Biochemist: The target is a DUF503 domain-containing protein from unclassified Candidatus Omnitrophota, and the binder is an antibody Fv.

Target: MFVGCLKADIFIPYSRSLKDKRRVIRRIKHKVRNNFNVSVAEKPSDKWQTCELSFVCVNYAKDFVDKTISSIEKFISLDRDVQLVGIKIDVI

Starting design: VH: EVQLVESGGGLVQPGGSLRLSCAASGFNVRGSSIHWVRQAPGKGLEWVASIVPAFDTISYADSVKGRFTISADTSKNTAYLQMNSLRAEDTAVYYCARLLYTYFNYWGQGTLVTVSS VL: DIQMTQSPSSLSASVGDRVTITCRASQSIYLLLAWYQQKPGKAPKLLIYSADTLQSGVPSRFSGSRSGTDFTLTISSLQPEDFATYYCQQSKSTPRTFGQGTKVEIK

How does the antibody sit?

Structural biologist: The structures and binding effects here are all computed, and none comes from a bench measurement. Numbering runs sequentially along each chain, with H: marking heavy, L: light, and no prefix the target.

The heavy chain covers the target's strands. H:Phe55 rests on Asp9, Ile10, Thr50 and Val85, while H:Arg30 and H:Ala54 meet Phe11. H:Tyr101 and H:Thr102 span a helix and a strand. In the light chain, L:Tyr30 and L:Leu32 lie against Ile89, and L:Arg66 forms a salt bridge with Asp63.

Biochemist: The first mutant combines H:Val52Pro and L:Ser28Ala. The valine packs against Val85, and the serine hydrogen-bonds to Lys62. Is it a tighter or a looser binder?

Structural biologist: Far looser, by prediction, with no reliable placement on the target. Proline may distort CDR-H2, and alanine cannot make the serine's hydrogen bond, but their effects can't be separated.

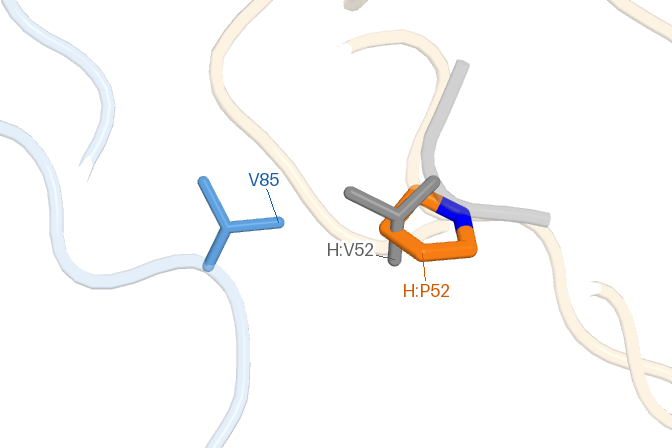
H:Val52Pro beside Val85, with the old side chain gray, the new one orange and target residues blue. Throughout, dashed lines are the polar contacts of just the one model drawn; some don't hold up in repeat predictions, and the text doesn't count them.

Biochemist: H:Ser32 only grazes Gln83 and Val85. How would binding shift with H:Ser32Val?

Structural biologist: It is predicted to stay about the same, so the starting design remains the running best. Valine grazes the same residues, apparently fitting without adding much. Elsewhere, the H:Gly31 backbone gains a hydrogen bond to Gln83 and L:Arg66 a salt bridge to Asp66, with no clear benefit.

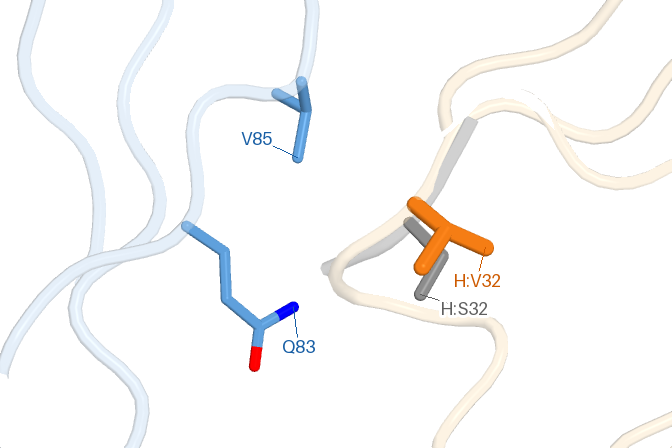
H:Ser32Val with Gln83 and Val85.

Biochemist: H:Arg30 lies against Phe11 and hydrogen-bonds to Gln49, and H:Phe55 covers the patch around Ile10. Is binding preserved with H:Arg30Pro plus H:Phe55Gly?

Structural biologist: No, predicted binding drops sharply, and no convincing complex emerges. Glycine removes the whole aromatic side chain, while proline gives up the arginine's contacts and constrains CDR-H1. Either could be responsible.

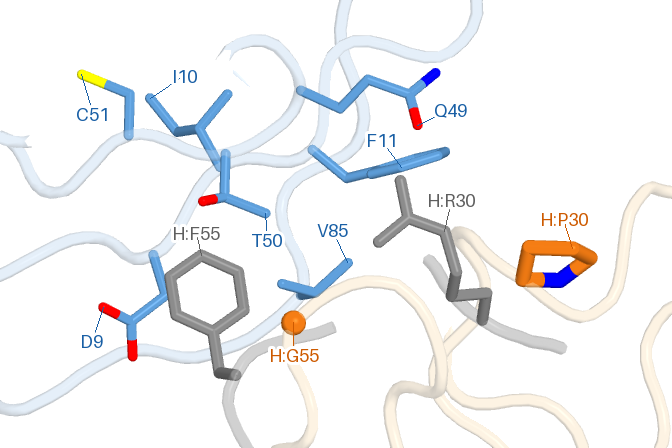
H:Arg30Pro and H:Phe55Gly with target residues including Ile10, Phe11, Gln49 and Val85.

Biochemist: H:Gly31 brushes Phe11, Gln83 and Val85, and H:Tyr101 packs against Glu73, Ser77 and Leu84. I'm curious whether H:Gly31Thr with H:Tyr101Asp holds the target more firmly.

Structural biologist: No, much less firmly in the prediction, and the binding position is uncertain. Aspartate might be repelled by Glu73, or threonine might crowd the space glycine leaves open.

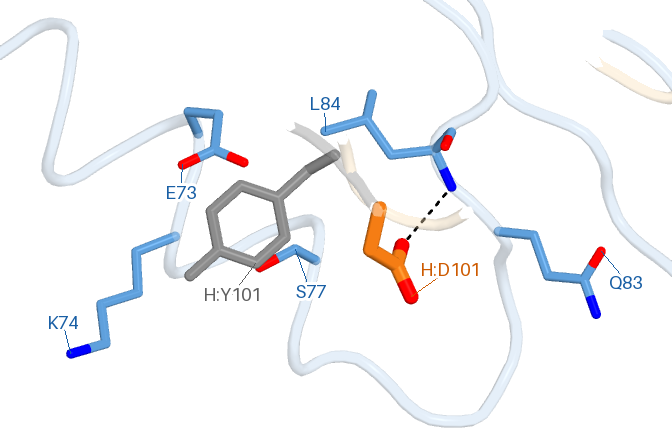
H:Tyr101Asp with Glu73, Lys74, Ser77, Gln83 and Leu84.

Biochemist: H:Ser33 makes only slight contact with Val85. Does H:Ser33Pro lose affinity?

Structural biologist: Yes, the predicted loss is large, with no dependable binding geometry. So little contact is at stake that I suspect the local structure: proline removes a backbone NH and restricts the end of CDR-H1.

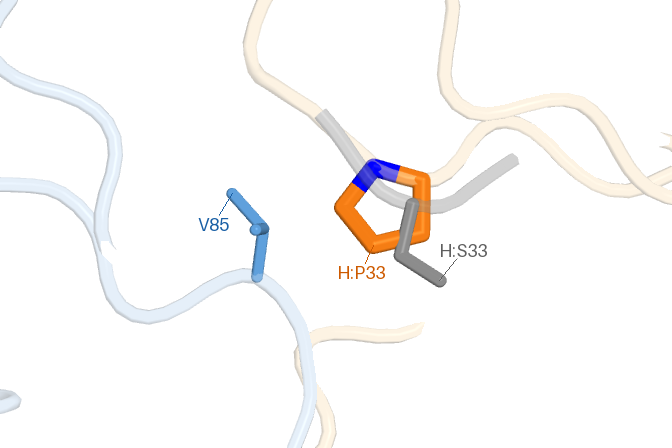
H:Ser33Pro beside Val85.

Biochemist: L:Leu31 skims Asp66, Lys67 and Ser70, and L:Lys92 just reaches Ile89. Is the mutant with L:Leu31Phe and L:Lys92Trp tighter or looser?

Structural biologist: Predicted to be tighter, and it becomes the running best, carrying both substitutions forward. L:Trp92 packs against Asp66, Ile89 and Val91, whereas L:Phe31 has no consistent target contact. L:Tyr30 gains Lys67 and Ser70 but loses Ile89 and its hydrogen bond to the Val91 backbone. L:Ser28 gains a hydrogen bond to Asp66, and H:Tyr101 leaves Glu73.

A broad indole plausibly covers the nonpolar Ile89 and Val91 better than lysine, though neither substitution is tested alone.

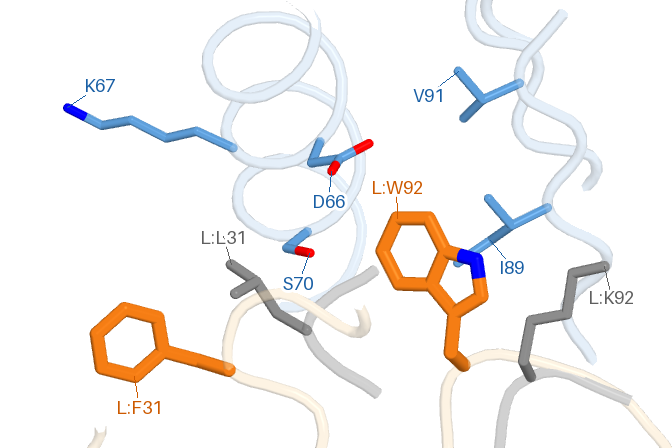
L:Lys92Trp and L:Leu31Phe with Asp66, Lys67, Ser70, Ile89 and Val91.

Biochemist: In this running best, H:Phe55 touches Asp9, Ile10, Thr50, Cys51 and Val85. How would binding shift with H:Phe55Leu?

Structural biologist: It would likely weaken greatly, and the model finds no secure fit. Leucine is still hydrophobic, so the patch seems to need the ring's reach or flat shape too.

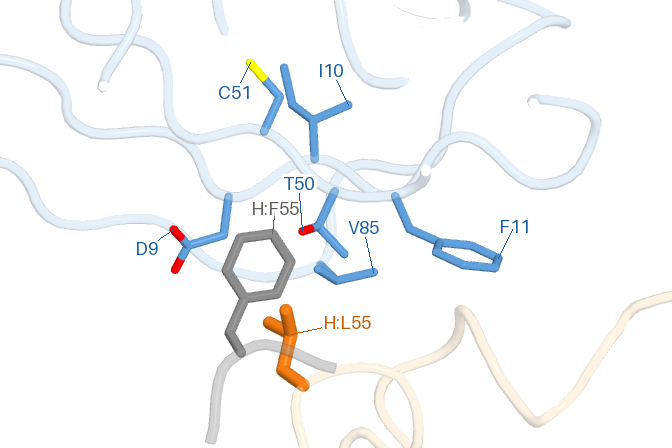
H:Phe55Leu with Asp9, Ile10, Phe11, Thr50, Cys51 and Val85.

Biochemist: Is binding preserved if H:Phe55Gln replaces that same ring?

Structural biologist: No, it is predicted to be much reduced, again without a trustworthy placement. An amide could in principle hydrogen-bond to Asp9 or Thr50, but it probably makes a poor cover for Ile10 and Val85.

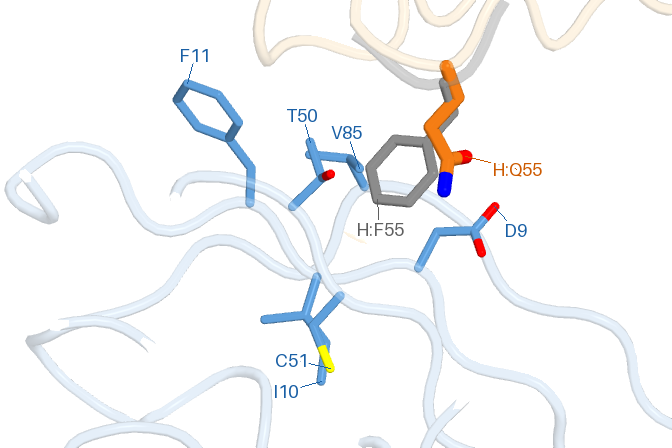
H:Phe55Gln, laid onto the earlier design's pose, with Asp9, Ile10, Phe11, Thr50, Cys51 and Val85.

Biochemist: H:Ser32 now grazes only Val85. Does H:Ser32Glu leave the target bound more firmly than the running best does?

Structural biologist: No, far less firmly by prediction, and the complex is poorly defined. Valine is tolerated here in the starting design, so glutamate's length or charge may be the trouble near the nonpolar Val85.

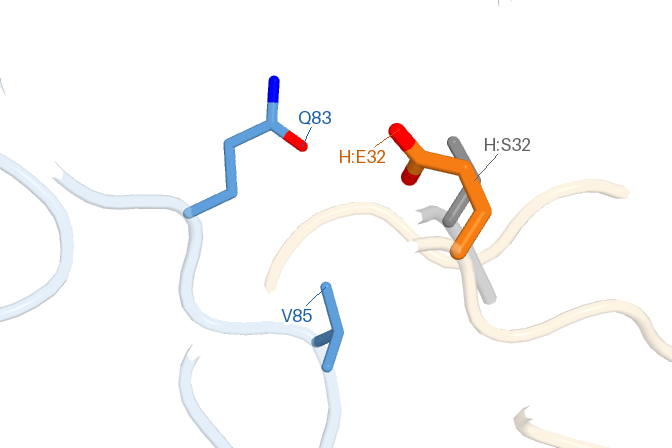
H:Ser32Glu with Gln83 and Val85.

Biochemist: Its neighbour H:Ser33 still just touches Val85. Does H:Ser33Phe lose affinity?

Structural biologist: Yes, a great deal of predicted affinity, leaving no credible arrangement. The ring may simply lack room. Together with the proline result, this suggests a site that needs a small residue and an undisturbed backbone.

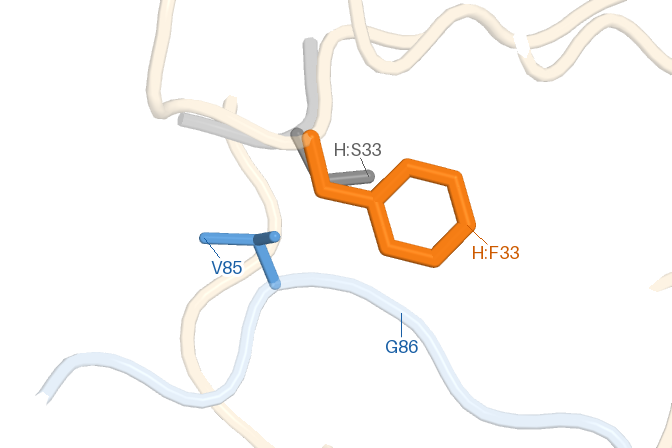
H:Ser33Phe with Val85 and Gly86.

Biochemist: H:Tyr101 currently packs only against Ser77. Is H:Tyr101Ser tighter or looser?

Structural biologist: Tighter in the prediction, so it joins the running best. H:Ser101 hydrogen-bonds to Glu73 and packs against Leu84, and its backbone hydrogen-bonds to the backbone of Leu84. A small, neutral side chain probably lets CDR-H3 approach the strand while offering a donor to the glutamate. Aspartate, tried earlier in a pair, would bring a like charge instead.

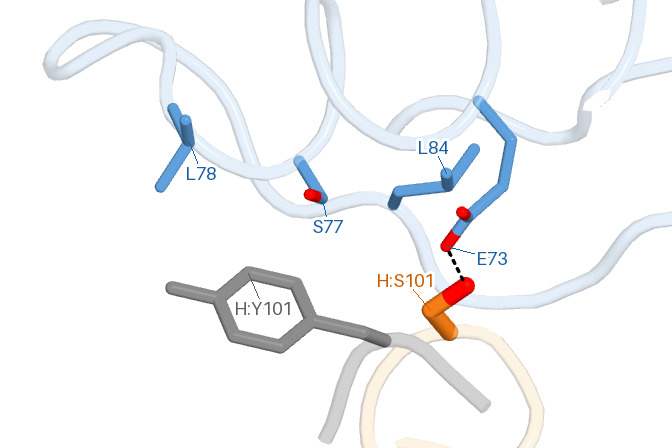
H:Tyr101Ser with Glu73, Ser77, Leu78 and Leu84.

Biochemist: L:Arg96 has no persistent contact with the target. How would binding shift with L:Arg96Phe?

Structural biologist: It would likely weaken, so the arginine stays. Phenylalanine makes no lasting contact either, although L:Phe31 gains packing against Ile69 and Ile89, and L:Arg66 a salt bridge to Asp66. The contacts don't explain this result.

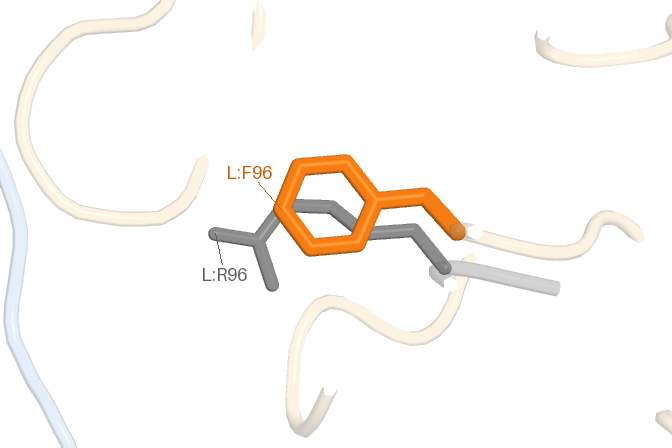
L:Arg96Phe, with no target residue close enough to be drawn.

Biochemist: H:Phe55 still covers Asp9, Ile10, Thr50, Cys51 and Val85. Is binding preserved with H:Phe55Val?

Structural biologist: No, predicted binding falls steeply, and the antibody has no settled position. Valine is shorter than leucine, and presumably it too cannot span what the ring covers.

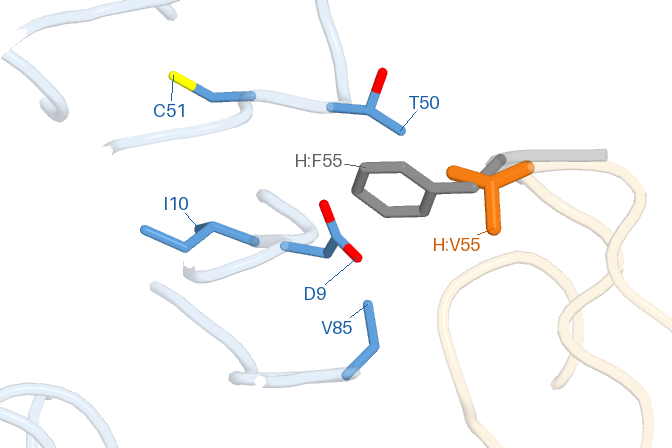
H:Phe55Val with Asp9, Ile10, Thr50, Cys51 and Val85.

Biochemist: H:Ser101 bonds to Glu73 and Leu84, and L:Tyr30 rests on Asp66. I wonder whether H:Ser101Tyr together with L:Tyr30His holds the target more firmly.

Structural biologist: No, the predicted hold is much weaker, with no reliable complex. Restoring tyrosine undoes the earlier gain, but that may not be everything. This mutant differs only by L:Tyr30His from the running best that preceded H:Tyr101Ser, which does dock. That suggests histidine's smaller, more polar ring is a poor replacement.

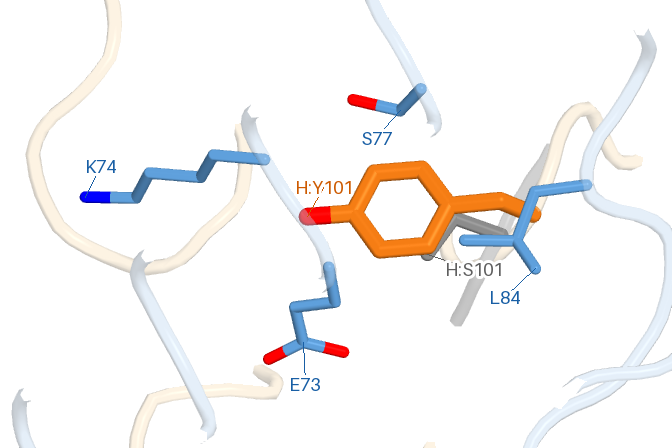
H:Ser101Tyr with Glu73, Lys74, Ser77 and Leu84.

Biochemist: H:Arg30 at this stage only hydrogen-bonds to Gln49. Does H:Arg30Tyr lose affinity?

Structural biologist: No, it gains predicted affinity and becomes the running best. The hydrogen bond goes, and H:Tyr30 packs against Phe11. Contact between aromatic rings is probably worth more here than a polar bond from a flexible side chain.

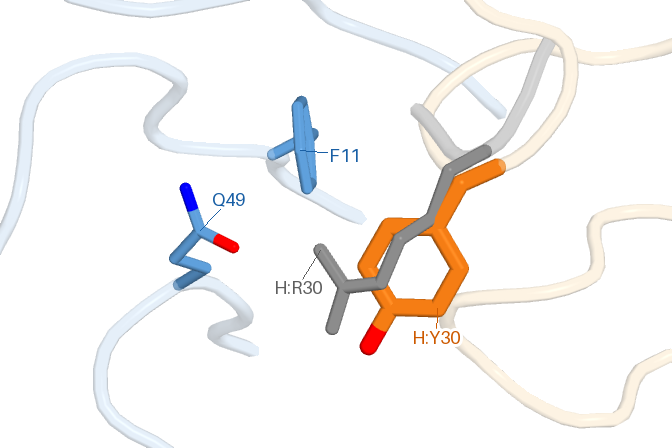
H:Arg30Tyr with Phe11 and Gln49.

Biochemist: H:Gly31 lightly touches Phe11, Gln83 and Val85. Is H:Gly31Glu tighter or looser?

Structural biologist: Looser, by prediction, so glycine stays. H:Glu31 does pack against Phe11, but a carboxylate is a poor partner for a nonpolar ring, and the loop may also need glycine's backbone freedom.

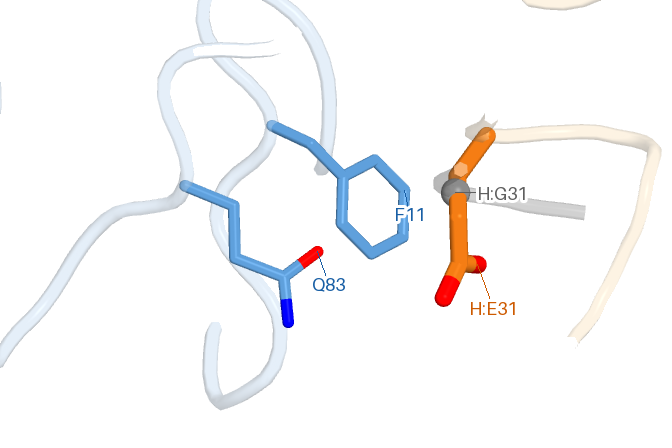
H:Gly31Glu with Phe11 and Gln83.

Biochemist: Which design is best overall?

Structural biologist: The one carrying H:Arg30Tyr, H:Tyr101Ser, L:Leu31Phe and L:Lys92Trp. It is predicted to bind far better than the start, with a confidently modelled interface.

Final design: VH: EVQLVESGGGLVQPGGSLRLSCAASGFNVYGSSIHWVRQAPGKGLEWVASIVPAFDTISYADSVKGRFTISADTSKNTAYLQMNSLRAEDTAVYYCARLLSTYFNYWGQGTLVTVSS VL: DIQMTQSPSSLSASVGDRVTITCRASQSIYFLLAWYQQKPGKAPKLLIYSADTLQSGVPSRFSGSRSGTDFTLTISSLQPEDFATYYCQQSWSTPRTFGQGTKVEIK

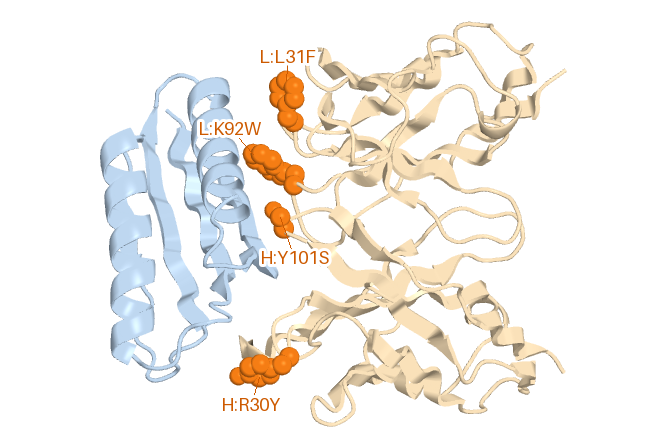
The whole final complex, with the target pale blue, the binder pale orange and side chains that differ from the start shown as orange spheres.

Biochemist: So what does this target want from a binder?

Structural biologist: The predictions favor aromatic cover for its strands: H:Phe55 over Ile10 and Val85, H:Tyr30 against Phe11, and L:Trp92 on Ile89 and Val91, though the tryptophan's gain comes paired with L:Leu31Phe. They also favor L:Tyr30 along the helix at Asp66, Lys67 and Ser70. At H:101 they prefer a small, neutral hydrogen-bond donor that reaches Glu73 and lets the backbone meet Leu84.

Supporting contacts come from H:Val52 on Val85, H:Ala54 on Phe11, and H:Thr102 on Glu73 and Ile87. H:Asp56 adds a salt bridge to Lys47, and L:Ser28 a hydrogen bond to Asp66.

The predictions argue against leucine, valine or glutamine at H:55, glutamate at H:31 or H:32, proline or phenylalanine at H:33, and phenylalanine at L:96. Those CDR-H1 positions seem best kept small and uncharged, even though they hardly touch the target.